# Mutating a nanobody against a Cardiobacterium DUF4878 protein

The target is a DUF4878 domain-containing protein from Cardiobacterium.

Target sequence: MKKLLLTFTAILASIAHAADSPKETAQTFFHELFAGDADKAAELIYLSPEVIQESAQQGIDEAMLKSQIIELITMRREQAVKEGSIPTAEVGDITYTSSDKTAAKVAITLKKPKSGKSGGESDTLDLIKTDKGWKINLQ

Starting nanobody, numbered sequentially along the chain: EVQLVESGGGLVQTGDSLRLSCAASGSIFWLGYVAWFRQAPGKQRELVARVLAFVPLYYADFAKVRFTISRDTAKQTVYLQMSSLRPEDTAVYYCAVGKSDRYYWGQGTQVTVSS

Co-folded model of the target and the binder:
């Protein structure tokens, strides 16, 4: 029996509105990651040519790899909802890390909902500008 | 910052199995690479295995048959299942999370395989 093929083309149209700045990209990413569409969050994650090639050698093409990232986000979010532990993100200042302004760091603070606690975990998030806009670089 | 805690090491005999665990905090970075490295006495740290999402992207030649990297999303944990252990596998094993130009490292867990 043939299963209906879900297309991802409509999801890509939604990404066309992603901001052209690293700060706005990070804000959008955390919104989609924690409260929005896992598909849109996964689309903002950078997959380098090297990673795509390594995955293909394991029989997993780029579309399949992206689908696994979507599944990972979905599973993790479902667990966090069950535990009442969905974080909120504060996105702070950016610093460009390349002279052509195609690499950046952005300050982030992630806060988990906990009774009677304040503060959060701070770090930096790396971003890279691609021909499809800014992406989150976790590589 | 990311915090990584390895566990599951110990003293075992040749032929035994062990499962190492890497628990990660700093949740965003679980979407990137997670890797296991090892460092034997007097040797350089070497990559053992690497996973992205649920795809094992790399195994060292010594690990391809005997070791399996995997992920448990509910526990935010990455595992290294080691089988048919040999004295040559004696090392400190480190969990690492990739971040663009460097790894964040755990403290390591000792694995000692006696003959």
């Amino acid at each position: 029996m043939k299963k209906l093929l879900l297309t991802f083309t409509a999801i890509l149209a939604s990404i066309a509105h992603a901001a052209d700045s690293p700060k706005e990209t990070a804000q959008t990413f955390f919104h989609e990651l924690f409260a929005g569409d896992a598909d849109k969050a996964a689309e903002l994650i950078y997959l380098s040519p090297e990673v795509i090639q390594e995955s293909a050698q394991q029989g997993i093409d780029e579309a399949m790899l992206k689908s696994q990232i979507i599944e990972l986000i979905t599973m993790r979010r479902e667990q966090a909802v069950k535990e009442g532990s969905i974080p909120t993100a504060e996105v702070g200042d950016i610093t460009y890390t390349s002279s052509d302004k195609t690499a950046a760091k952005v300050a982030i603070t992630l806060k988990k909902p906990k009774s009677g606690k304040s503060g959060g975990e701070s770090d930096t998030l790396d971003l890279i500008k691609t021909d499809k806009g800014w992406k989150i670089n976790l590589q | 910052e990311v915090q990584l805690v390895e566990s599951g090491g110990g003293l075992v005999q040749t032929g035994d199995s062990l499962r190492l665990s890497c628990a990660a905090s700093g949740s965003i970075f679980w979407l990137g690479y997670v890797a296991w490295f090892r460092q034997a006495p007097g040797k350089q740290r070497e990559l053992v295995a690497r996973v992205l999402a649920f795809v094992p992207l790399y195994y060292a030649d010594f690990a391809k048959v005997r070791f399996t990297i995997s992920r448990d999303t509910a526990k935010q944990t990455v595992y290294l299942q080691m089988s048919s252990l040999r004295p040559e596998d004696t090392a400190v094993y480190y969990c690492a999370v990739g971040k663009s130009d460097r790894y964040y490292w755990g403290q390591g867990t000792q694995v000692t395989v006696s003959s």

Every structure and binding effect here is computed, not measured.

## Variant 1

Q: The binder's CDR1 residue Phe29 rests against target Asp123 and Leu138. Does mutating phenylalanine 29 to valine leave predicted affinity intact?

A: Yes, it is about the same. Valine finds no lasting partner, so the ring's contacts appear dispensable. The starting nanobody remains the working design.

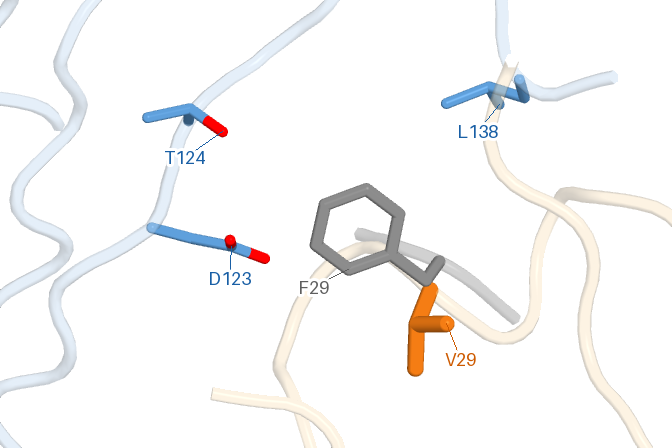
Phenylalanine 29 to valine near target Asp123 and Leu138, with the old side chain gray, the new one orange and target residues blue. Throughout, dashed lines are the polar contacts of just the one model drawn; only those that persist from model to model count as bonds in the text.

## Variant 2

Q: The binder's Trp30 in CDR1 lies against target Leu72 and Arg76, and its Leu52 in CDR2 against Leu65. What's the likely effect of mutating both tryptophan 30 and leucine 52 to aspartate?

A: Likely a large loss in binding, and the pair is dropped. The binder can no longer be placed reliably on the target. Burying carboxylates against leucines probably costs too much water contact, though either mutation could be responsible.

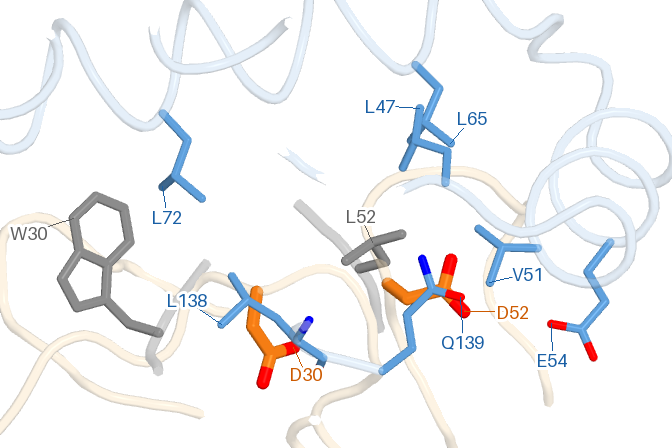
Tryptophan 30 and leucine 52 to aspartate, laid onto the earlier pose near target Leu65 and Leu72.

## Variant 3

Q: The binder's Gly32, in CDR1, only grazes target Leu138. Could you say whether glycine 32 to arginine is a favourable change?

A: Yes, it is predicted to be favourable, and this becomes the working design. Arginine forms a salt bridge with target Asp123 and a hydrogen bond to the backbone of Thr124, while the binder's Trp30 gains contact with target Leu33 and Ile73. A long, positive side chain plausibly reaches an acidic strand that glycine cannot.

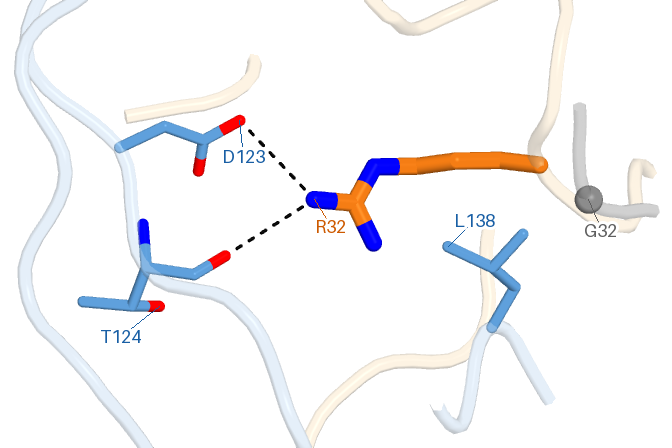
Glycine 32 to arginine beside target Asp123, Thr124 and Leu138.

## Variant 4

Q: The binder's Trp30 now spans target Leu33, Leu72, Ile73 and Arg76, and its Leu57 in CDR2 meets Val51 and Ser55. Suppose someone swapped in tryptophan 30 to isoleucine and leucine 57 to histidine. Would that be an upgrade?

A: No, the prediction is a steep downgrade, so neither is kept. Isoleucine retains only target Arg76, and histidine lies against Glu54. Lost hydrophobic coverage of the helices is a likely cause, though the two effects cannot be separated.

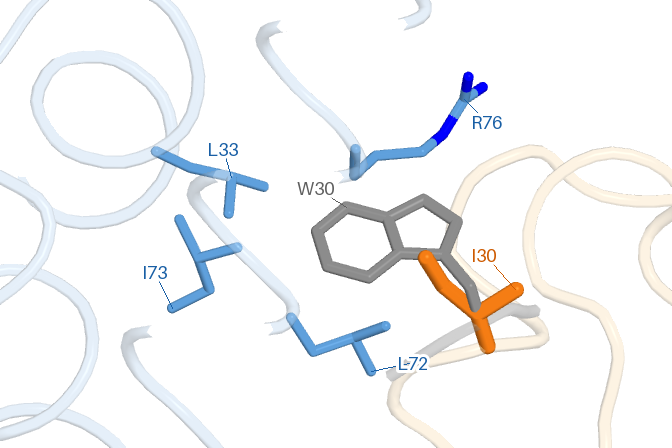
Tryptophan 30 to isoleucine among target Leu33, Leu72, Ile73 and Arg76.

## Variant 5

Q: The binder's Ile28, in CDR1, brushes a mostly hydrophobic target patch including Phe30, Leu110 and Leu125. Does affinity survive isoleucine 28 to leucine?

A: Yes, modelled affinity is essentially intact. Leucine settles against target Phe30 and Leu110, but hydrogen bonds to Glu121 and Arg76 disappear elsewhere, perhaps cancelling the benefit. The working design keeps isoleucine.

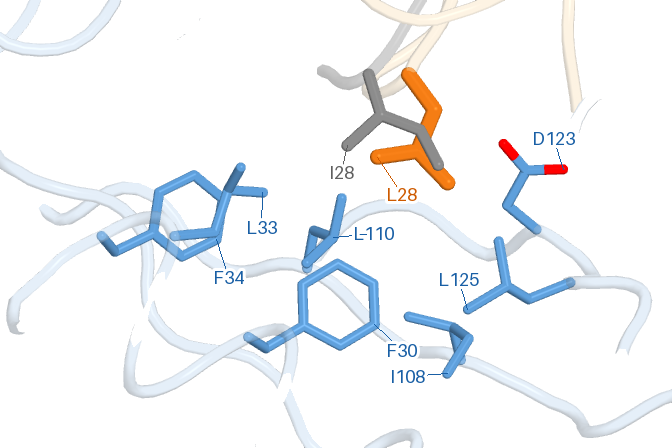
Isoleucine 28 to leucine near target Phe30, Leu110 and Leu125.

## Variant 6

Q: The binder's Tyr33 in CDR1 contacts target Val51, Leu138 and Gln139, while its Gly98 in CDR3 skims the latter two. What should we expect from tyrosine 33 to proline together with glycine 98 to lysine?

A: Likely a gain in binding, and both mutations enter the working design. Proline touches only target Gln139, and lysine remains peripheral. The binder's Arg32 trades its salt bridge and hydrogen bond for packing on target Leu138, while its Leu31 reaches Ile73 and its Ala53 reaches Leu72. The loops may simply sit better, but neither mutation can be credited alone.

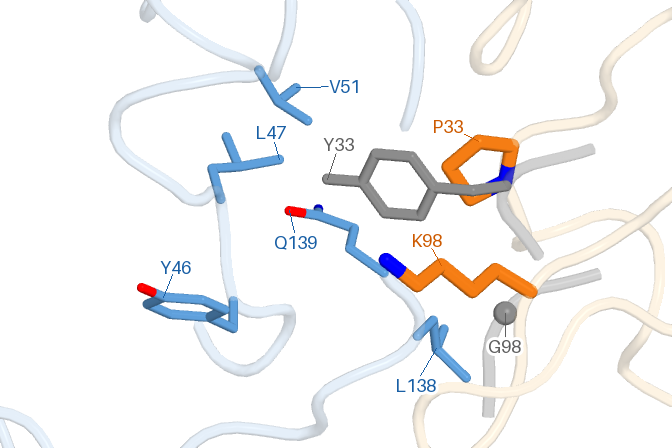
Tyrosine 33 to proline and glycine 98 to lysine near target Val51, Leu138 and Gln139.

## Variant 7

Q: The binder's Ser27, in CDR1, touches target Leu110 and hydrogen-bonds to Glu121. Would you call serine 27 to aspartate favourable?

A: It is predicted to be neutral, and it is not adopted. Aspartate keeps the contact with target Leu110 but loses the bonds to Glu121. Those bonds probably add little, as is common where water competes for the same groups.

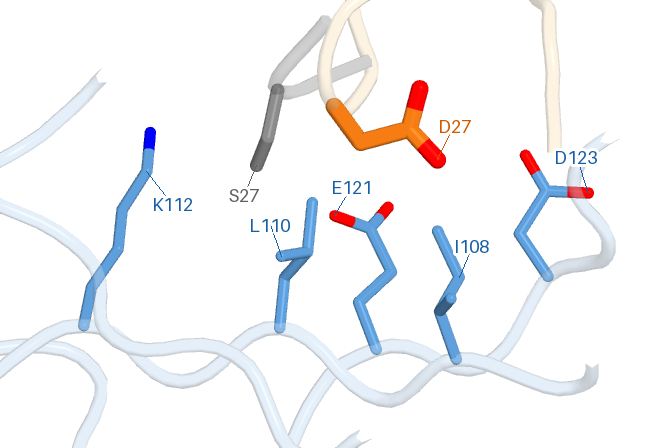
Serine 27 to aspartate near target Leu110 and Glu121.

## Variant 8

Q: The binder's Ala53, in CDR2, nestles against Gln68, Ile69 and Leu72 on a target helix. Suppose we try alanine 53 to glycine. Is that an upgrade?

A: No, it is a predicted downgrade, and alanine stays. Glycine scarcely reaches target Leu72, and the binder's neighbouring Phe54 loses target Glu71. Removing the methyl group probably leaves a gap and loosens the loop.

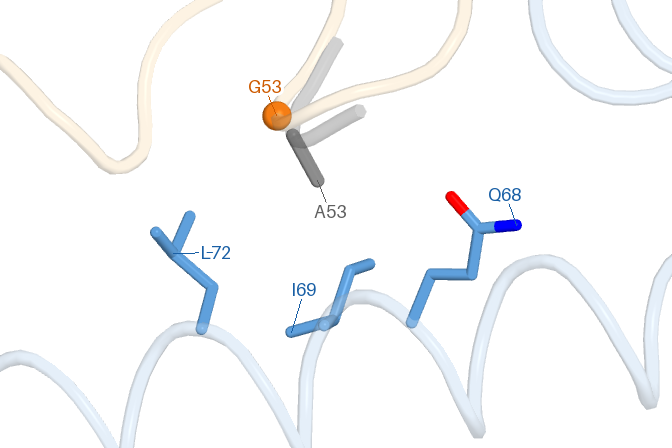
Alanine 53 to glycine facing target Gln68, Ile69 and Leu72.

## Variant 9

Q: The binder's Ser100, in CDR3, hydrogen-bonds to target Lys105 and Asp126. Does serine 100 to aspartate leave affinity intact?

A: Yes, computed affinity hardly moves, and the working design is unchanged. Aspartate forms a salt bridge with target Lys105 but also sits near the negative Asp126. Attraction and repulsion may roughly cancel.

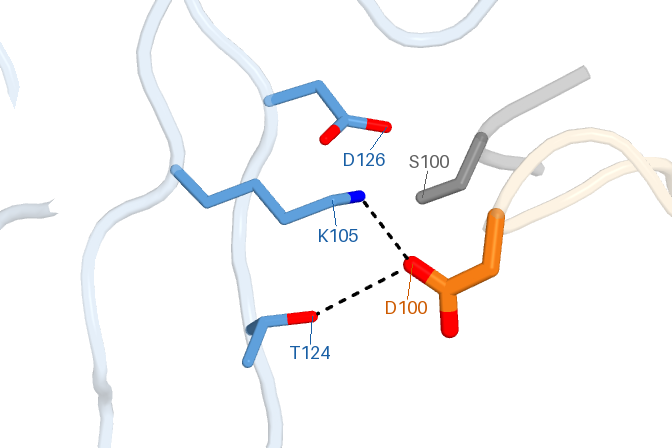
Serine 100 to aspartate near target Lys105 and Asp126.

## Variant 10

Q: The binder's Ala53 meets target Gln68, Ile69 and Leu72, and its Leu57 meets Val51 and Ser55. What's the likely effect of alanine 53 to valine plus leucine 57 to serine?

A: Likely a large loss in binding, so both are discarded. Valine keeps target Ile69 and Leu72 but loses Gln68, and serine only brushes Glu54 and Gln58. Crowding at one site, lost packing at the other, or both could explain it. The binder's Arg32 regains its salt bridge without rescuing the variant.

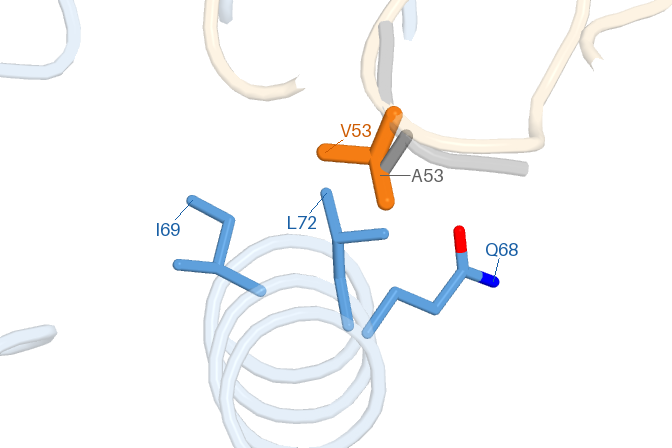
Alanine 53 to valine against target Gln68, Ile69 and Leu72.

## Variant 11

Q: In CDR1, the binder's Leu31 sits among target Leu33, Ile73 and Leu138, and its Arg32 leans on Leu138. Could you say whether leucine 31 to tryptophan with arginine 32 to lysine is favourable?

A: No, it is predicted to be strongly unfavourable, and neither is retained. The binder shifts: tryptophan contacts target Phe30, Leu33, Ile108 and Leu125, while lysine pairs with Asp123. The large ring may not fit where leucine does, although lysine's share is unknown.

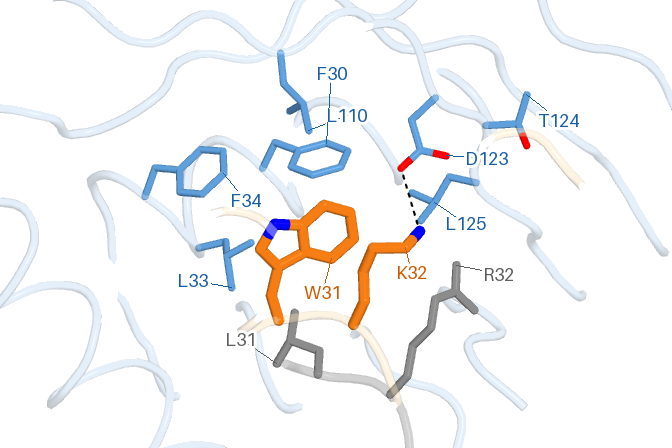
Leucine 31 to tryptophan and arginine 32 to lysine near target Phe30, Leu33, Asp123 and Leu125.

## Variant 12

Q: Return to the binder's Ala53, against target Gln68, Ile69 and Leu72. Would swapping in alanine 53 to phenylalanine be an upgrade?

A: No, it is modelled as a downgrade and set aside. The ring reaches target Ile45 as well as Ile69 and Leu72, but the binder's Ile28, Leu31 and Arg32 lose their respective holds on target Phe30, Ile73 and Leu138. Extra bulk here seems to disturb the seating of CDR1.

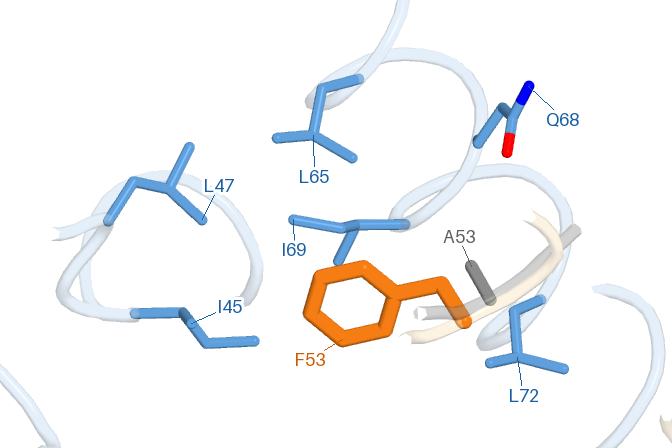
Alanine 53 to phenylalanine among target Ile45, Ile69 and Leu72.

## Variant 13

Q: The binder's Leu31 is surrounded by target Leu33, Ile73 and Leu138. Does leucine 31 to arginine leave affinity intact?

A: No, predicted affinity drops sharply, and leucine stays. No dependable binding arrangement emerges. This hydrophobic pocket probably cannot accommodate a longer side chain whose charge has no partner.

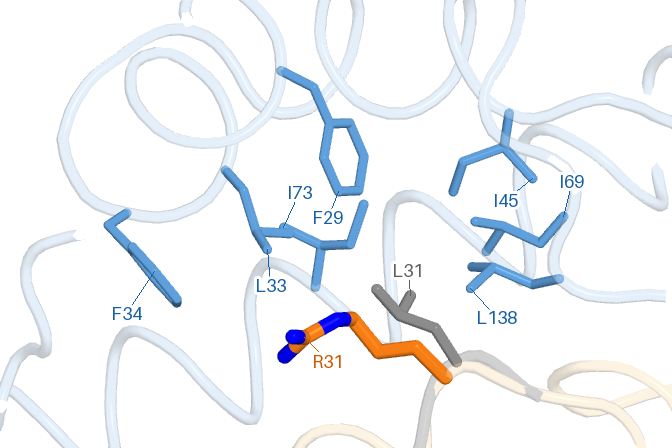
Leucine 31 to arginine, laid onto the earlier pose among target Leu33, Ile73 and Leu138.

## Variant 14

Q: In CDR2, the binder's Leu52 touches target Leu65, and its Leu57 touches Val51 and Ser55. What's the likely effect of leucine 52 to phenylalanine and leucine 57 to tryptophan?

A: Likely a loss in binding, so both leucines remain. Phenylalanine contacts target Leu47, Val51 and Ile69, and tryptophan contacts Glu50, Val51 and Glu54. However, the binder's Leu31 loses target Ile73 and its Ala53 loses Gln68. One or both rings may push the neighbouring packing out of place.

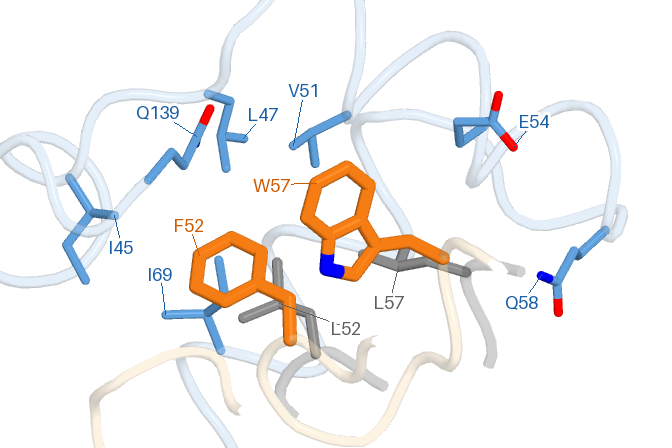
Leucine 52 to phenylalanine and leucine 57 to tryptophan near target Leu47, Val51, Glu54 and Ile69.

## Variant 15

Q: The binder's Ile28 rests on target Phe30, while the binder's Phe29 now has no stable partner. Would you judge isoleucine 28 to leucine together with phenylalanine 29 to valine favourable?

A: Yes, the prediction is favourable, and the pair joins the working design. Leucine contacts both Phe30 and Leu138 of the target, valine stays free, and the binder's Ser27 lets go of target Leu110 and Glu121. Each mutation alone was neutral in an earlier design, so the gain may depend on their combination or on the mutations adopted since.

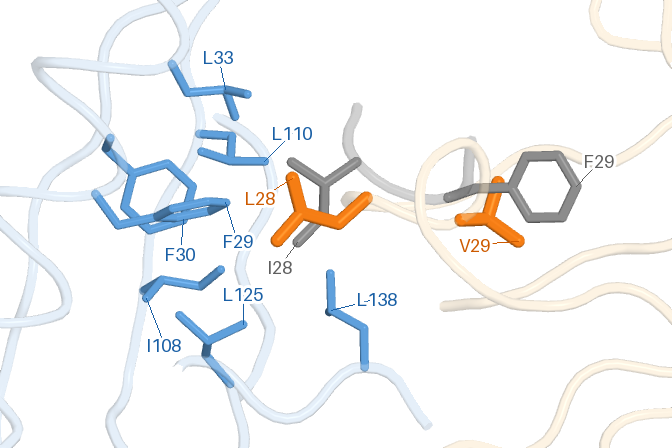
Isoleucine 28 to leucine and phenylalanine 29 to valine near target Phe30 and Leu138.

## Variant 16

Q: The binder's Ser27 now only skirts target Leu110 and Asp123, while its Ala53 still holds Gln68, Ile69 and Leu72. Suppose someone introduced serine 27 to isoleucine and alanine 53 to proline. Would that be an upgrade?

A: No, a large downgrade is predicted, and the pair is dropped. The binder moves, leaving proline on target Leu138 and isoleucine just grazing Asp123. The binder's Leu28 loses target Phe30, and its Trp30 loses Leu72. Proline's rigid backbone may distort CDR2, but it is not tested alone.

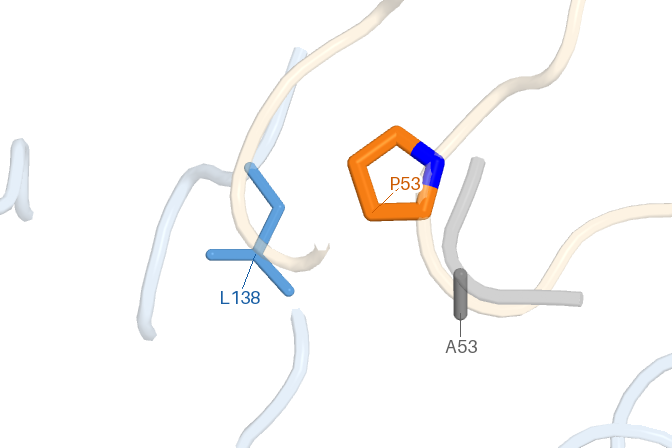
Alanine 53 to proline near target Leu138, with the old binder laid onto the new pose.

## Variant 17

Q: The binder's Pro33 touches target Gln139, and its Ala53 touches Gln68, Ile69 and Leu72. Does affinity hold with proline 33 to asparagine and alanine 53 to tyrosine?

A: No, predicted affinity falls, and neither is kept. Asparagine makes no persistent contact. Tyrosine adds target Leu47 and Leu65, but the binder's Leu31 loses target Ile73 and its Leu52 loses Leu65. This resembles the apparent crowding by phenylalanine at position 53, though removing proline may also contribute.

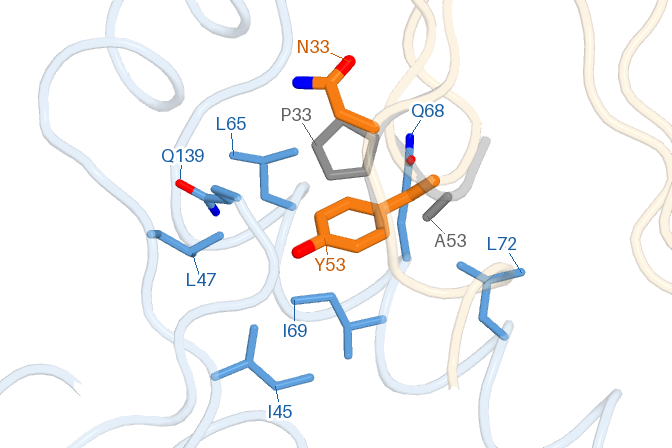
Alanine 53 to tyrosine and proline 33 to asparagine near target Leu65, Ile69, Leu72 and Gln139.

## What this target wants

The best design is variant 15, predicted to bind far better than the start, with a confidently modelled interface. It carries isoleucine 28 to leucine, phenylalanine 29 to valine, glycine 32 to arginine, tyrosine 33 to proline and glycine 98 to lysine.

Final sequence: EVQLVESGGGLVQTGDSLRLSCAASGSLVWLRPVAWFRQAPGKQRELVARVLAFVPLYYADFAKVRFTISRDTAKQTVYLQMSSLRPEDTAVYYCAVKKSDRYYWGQGTQVTVSS

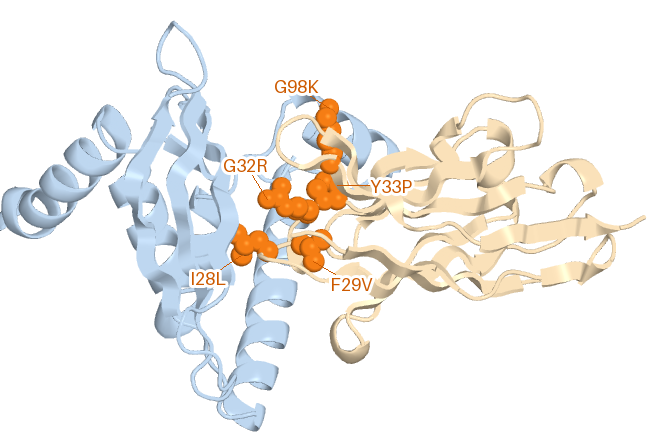
The final complex, with the target pale blue, the binder pale orange and side chains that differ from the start as orange spheres.

The predictions favor a closely fitted hydrophobic core in CDR1. The binder's Trp30 covers target Leu33, Leu72, Ile73 and Arg76, and its Leu31 sits among Leu33, Ile45, Ile73 and Leu138. Leucine suits binder position 28 when paired with Val29. Arginine improves on glycine at 32, though it ends up packing on target Leu138 without its salt bridge. Pro33 and Lys98 are supported only as a pair.

In CDR2, the predictions favor alanine at 53, against target Gln68, Ile69 and Leu72: every variant with something smaller or larger there fares worse. Leucines at binder positions 52 and 57 also appear preferred, though their replacements always come with another mutation.

Polar contacts border this core. The binder's Arg50 and Lys99 pair with target Glu54 and Asp123 respectively, but their importance is untested. Aspartate at binder position 27 or 100 brings no predicted gain.

The predictions favor avoiding charge in the hydrophobic core, lost coverage at binder position 30, and bulky rings that gain local contacts while unseating their neighbours.